The starting design is a 67-residue minibinder that pairs its first strand with the target, a DUF6129 domain-containing protein. All structures and binding effects described here are computed, not measured.

Target: MAFSAEDLAGIDAVLSAAEAGAEAIAALRARFPGLSITLCDPSDVDTEDPFKEYERFDLHLVNGAGHCWQLTRDSNAATGIVVVKRKISG

Starting design: SLPIVFIKGKRPTVRREDGKFIITFIDKNGKTQTVEVPAAPGDYAKEKHEKDDDNPYSVIIIKKKKQ

Binder I4, F6 and K8 form backbone hydrogen bonds with target L71, W69 and H67, respectively. Binder K46, K48 and K63 form salt bridges with an acidic patch made of target D41, D44 and D46.

## Trial 1

What do F to W at position 6 and K to F at position 48 do to the binder? Computed binding goes down, and no reliable pose emerges. Binder F6 packs against target W69, L71 and V82, while binder K48 pairs with target D41 and D44. Added bulk or lost charge could be responsible.

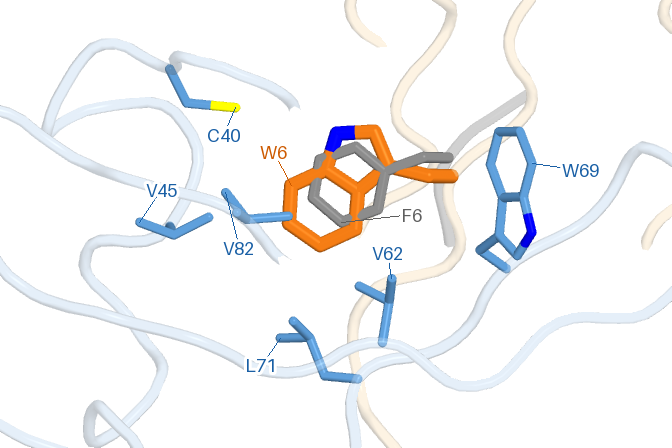
F to W at position 6 near target W69, L71 and V82, with the old side chain gray, the new orange and target residues blue. Throughout, dashed lines are the polar contacts of just the one model drawn; the text follows the consensus of the predictions, so the two can differ.

## Trial 2

How do I to T at position 4 and F to L at position 6 fare? They outperform the start in silico, giving the best design so far. Binder T4 adds hydrogen bonding to target E48, plausibly because a hydroxyl suits that carboxylate. Binder L6 keeps the backbone bond to target W69 but packs against target T38 instead. Either mutation could supply the gain.

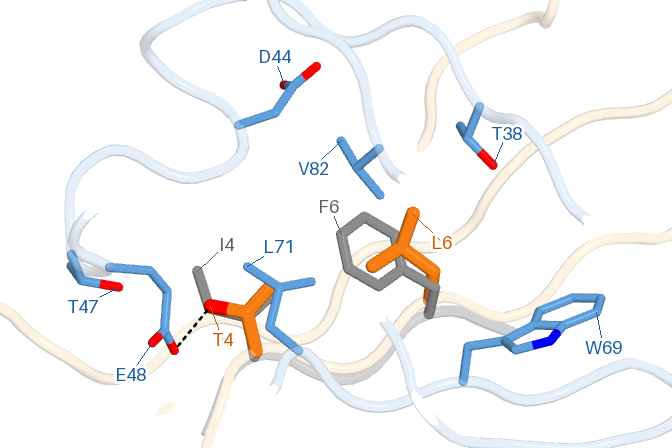
I to T at position 4 and F to L at position 6, with target T38, E48, W69 and L71.

## Trial 3

What follows from L to N at position 6 and Y to E at position 44? The calculation strongly disfavors them and cannot place the binder with confidence. Polar asparagine may be a poor substitute for leucine against target T38, though binder Y44, without lasting target contact, could matter indirectly.

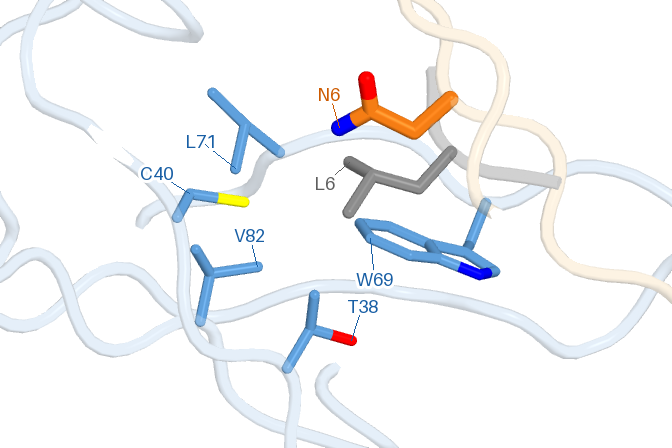
L to N at position 6, near target T38 and W69.

## Trial 4

What about L to A at position 6 with E to L at position 50? Computed binding drops sharply, leaving the pose uncertain. Alanine may be too small to replace leucine's packing. The second mutation also removes a charge from a loop that grazes target I37 and T38.

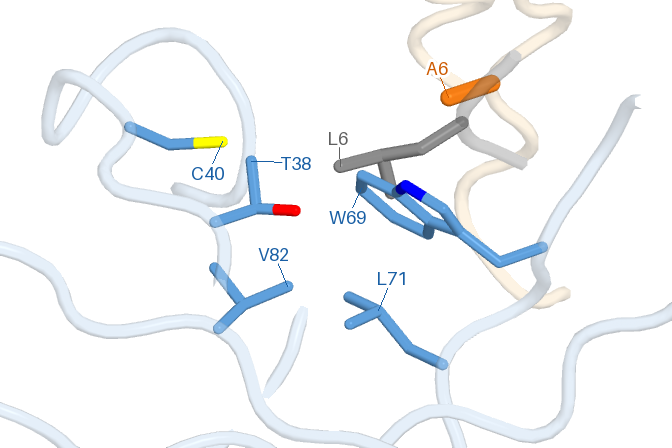
L to A at position 6, near target T38 and W69.

## Trial 5

Do H to P at position 49 and K to A at position 64 change the prediction? They are expected to help, and both are kept. Position 49 has no stable target contact and position 64 only brushes target T47, before and after, so the contacts do not explain the gain.

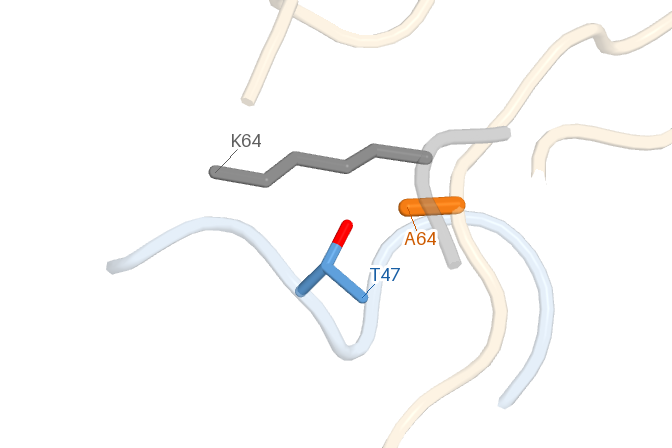
K to A at position 64, beside target T47.

## Trial 6

What happens with L to F at position 6 and K to L at position 46? The variant greatly underperforms in silico, with no dependable pose. Leucine cannot keep binder K46's salt bridge to target D44. That loss is a plausible cause, since the starting design accommodates F6, but the mutations are not separated.

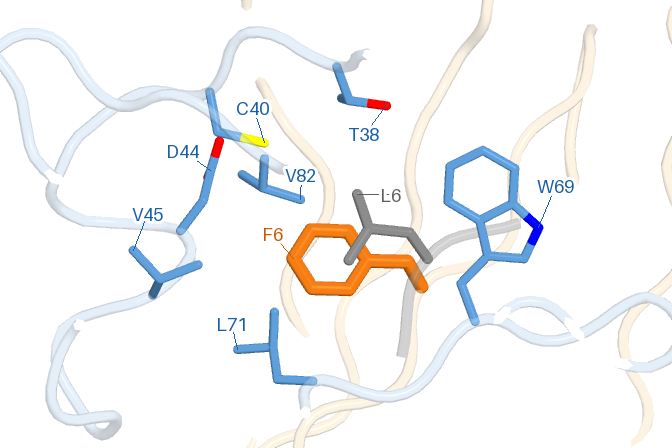
L to F at position 6, near target W69, L71 and V82.

## Trial 7

How does the binder respond to E to Y at position 50 and K to L at position 65? Computed binding falls. Position 50 trades a salt bridge with target R29 for packing against target T38 and L39 and a hydrogen bond to the latter's backbone. Position 65 still skims target T47. The charge pair may be worth more than its replacements.

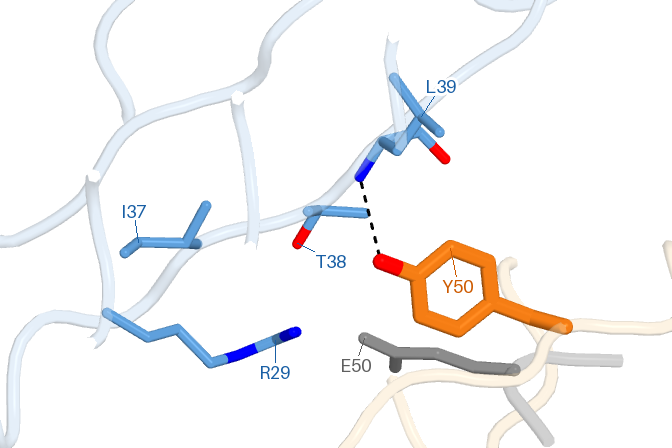
E to Y at position 50, with target R29, T38 and L39.

## Trial 8

What is the effect of D to L at position 27 and K to T at position 46? They are expected to hurt considerably. Binder L27 gains packing against target H67, but the salt bridge from position 46 to target D44 disappears and the binder shifts. As in trial 6, the lysine's charge appears useful.

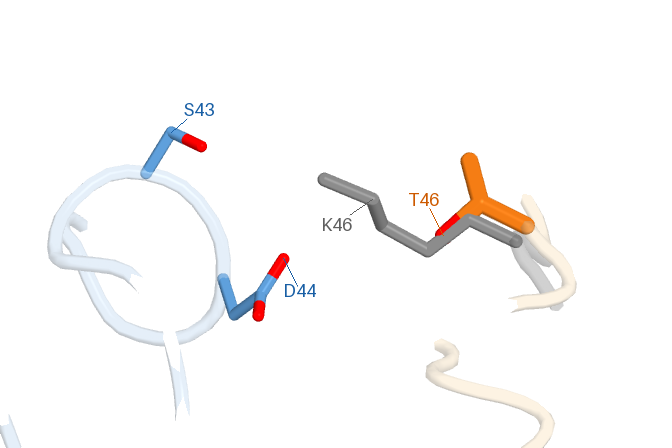
K to T at position 46, beside target S43 and D44.

## Trial 9

Where do L to K at position 6 and K to R at position 63 lead? Computed binding goes far down, and the pose is unresolved. Burying a charge near target W69 and L71 would probably be costly. Arginine stays positive but might disturb binder K63's fit against target S43, D44 and D46.

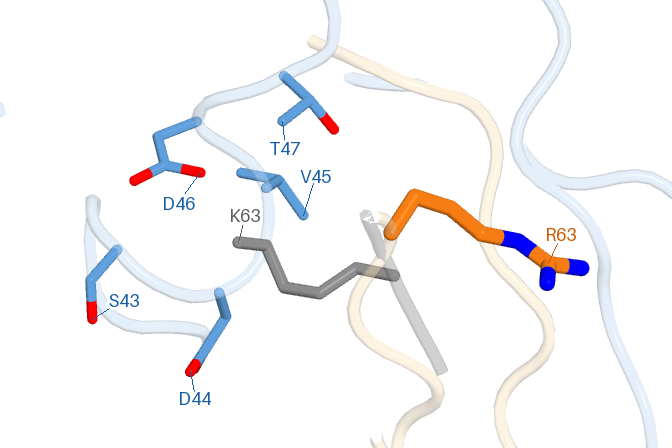
K to R at position 63 near target S43, D44 and D46, with the variant laid onto the earlier pose.

## Trial 10

How are T to Q at position 4 and L to Y at position 6 judged? The pair is heavily disfavored by the calculation, which finds no trustworthy pose. Binder T4's hydroxyl beside target E48 is gone, and the larger side chains may crowd the paired strands.

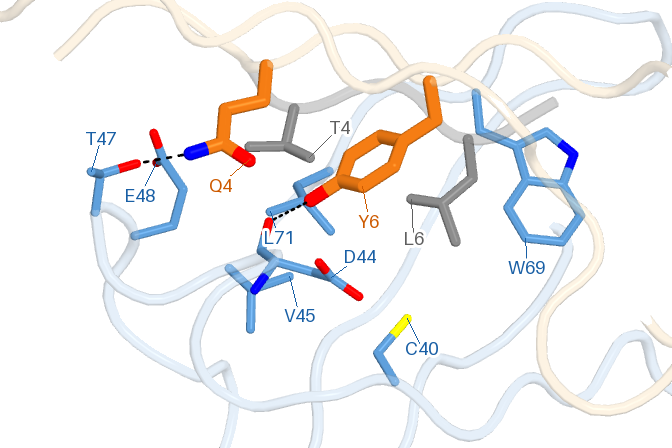
T to Q at position 4 and L to Y at position 6, with target E48, W69 and L71.

## Trial 11

What comes of D to Y at position 43 and D to N at position 53? Computed binding rises sharply, making this the best design so far. Neither position holds a target contact before or after, although binder K66 gains a hydrogen bond to the backbone of target D46. Direct contacts explain little, but shedding negative charge may ease the approach to an acidic surface.

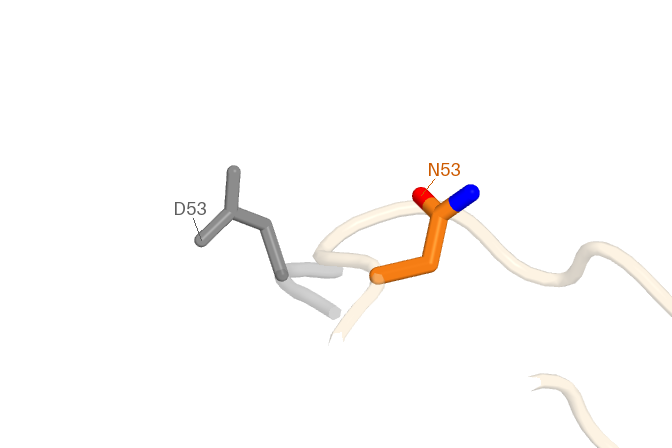
D to N at position 53, with the old binder laid onto the new pose and no target residue close enough to draw.

## Trial 12

How do K to F at position 8 and E to D at position 50 compare with the best design so far? The calculation favors them, and both carry forward. Binder F8 loses lysine's hydrogen bond to target T38 but keeps the backbone bond to target H67 and the packing against target T38 and W69, which a ring may suit better. Binder D50 makes no lasting contact, while binder D52 gains a hydrogen bond to target T38.

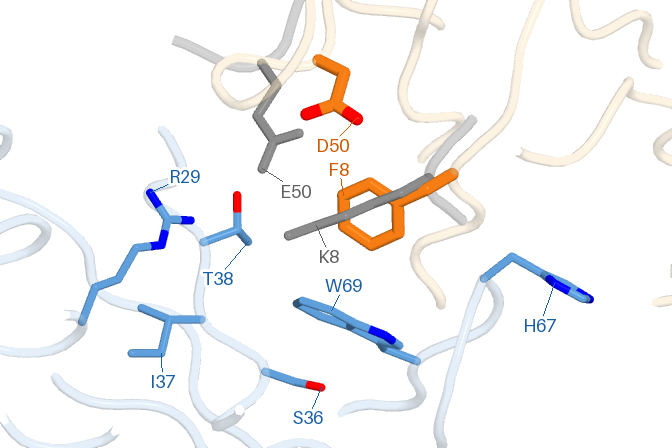
K to F at position 8 and E to D at position 50, with target R29, T38, H67 and W69.

## Trial 13

What results from F to Y at position 8 and I to K at position 61? This design underperforms by a wide margin in silico and cannot be reliably placed. Both mutations add polarity to packing sites, binder F8 against target T38 and W69 and binder I61 against target D44. Either site might tolerate that poorly.

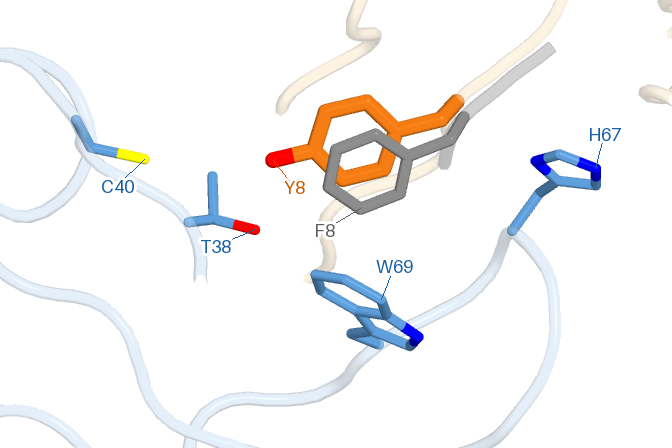
F to Y at position 8, near target T38, H67 and W69.

## Trial 14

What is predicted for V to I at position 5 and A to G at position 64? Computed binding declines steeply. Binder I5 packs against target Q70, but glycine gives up alanine's packing against target T47 and may loosen its own strand. Binder D52 also loses its bonds to target R29 and T38.

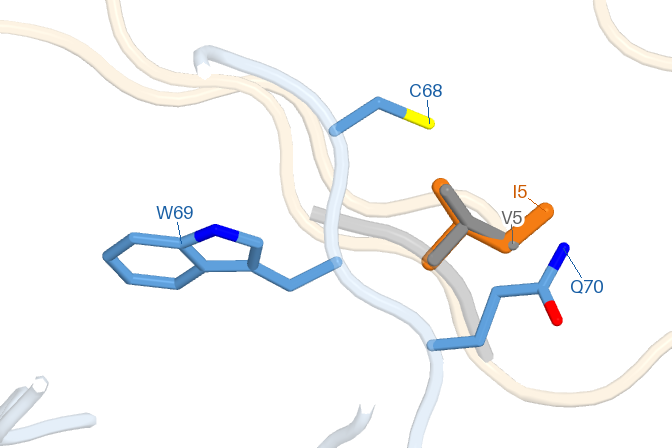
V to I at position 5, with target C68, W69 and Q70.

## Trial 15

Do K to N at position 63 and K to H at position 65 make a difference? They are expected to hurt a great deal. Position 63 loses its salt bridge to target D46 and its packing against target D44, and binder D52 again loses its bonds. Binder H65 now rests against target T47, apparently too little to compensate.

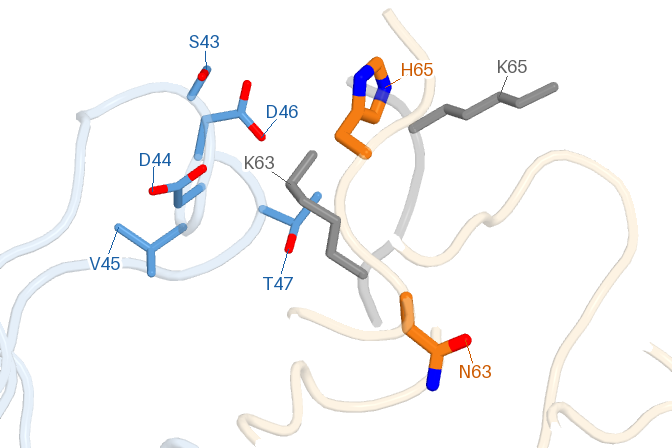
K to N at position 63 and K to H at position 65, with target D44, D46 and T47.

## Trial 16

How do L to V at position 6 and F to I at position 25 perform? They markedly underperform in silico. Binder V6 retains the backbone bond to target W69, but position 25 no longer packs against target H67, nor binder A64 against target T47. Losing the aromatic contact may matter, as may valine's shorter shape.

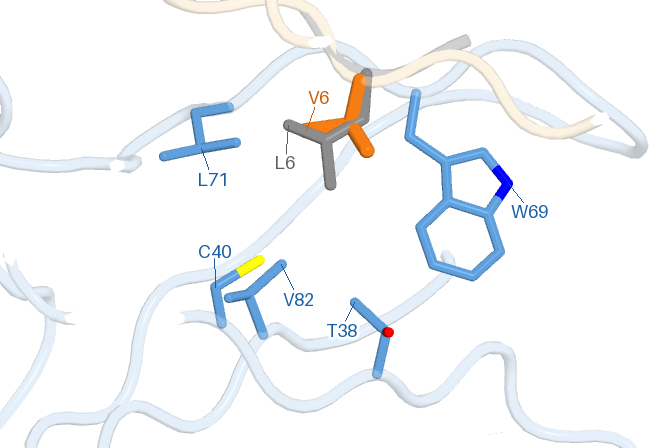
L to V at position 6, near target T38, W69 and L71.

## What this target wants

The best design overall comes from trial 12, includes the mutations of trials 2, 5 and 11, and far outperforms the start in silico.

Final design: SLPTVLIFGKRPTVRREDGKFIITFIDKNGKTQTVEVPAAPGYYAKEKPDKDNDNPYSVIIIKAKKQ

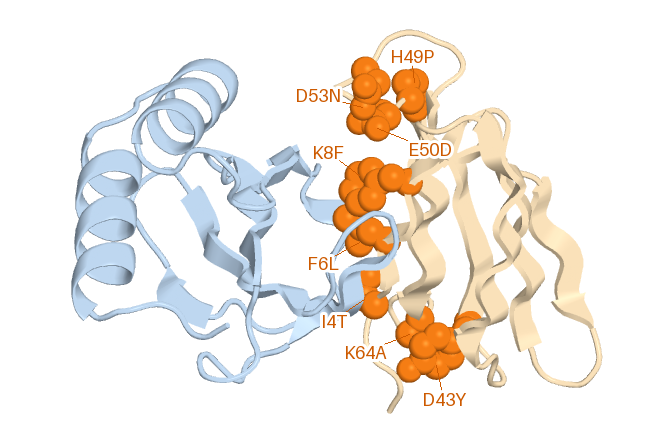
The final complex, with the target pale blue, the binder pale orange and side chains that differ from the start as orange spheres.

The predictions favor backbone pairing of binder positions 4, 6 and 8 with target L71, W69 and H67. The preferred side chains there are a small hydroxyl-bearing T4, a medium hydrophobic L6 and an aromatic F8, with binder F25 also packing against target H67. They also favor lysines at binder positions 46, 48 and 63 facing the acidic patch, supported by packing from binder I61 and A64, and an acidic binder D52 facing target R29.

Because mutations come in pairs, each preference is an inference. The calculations argue against removing those lysines, replacing binder L6, or adding polarity at positions 8 and 61 together. They suggest avoiding negative charge that has no partner on the target.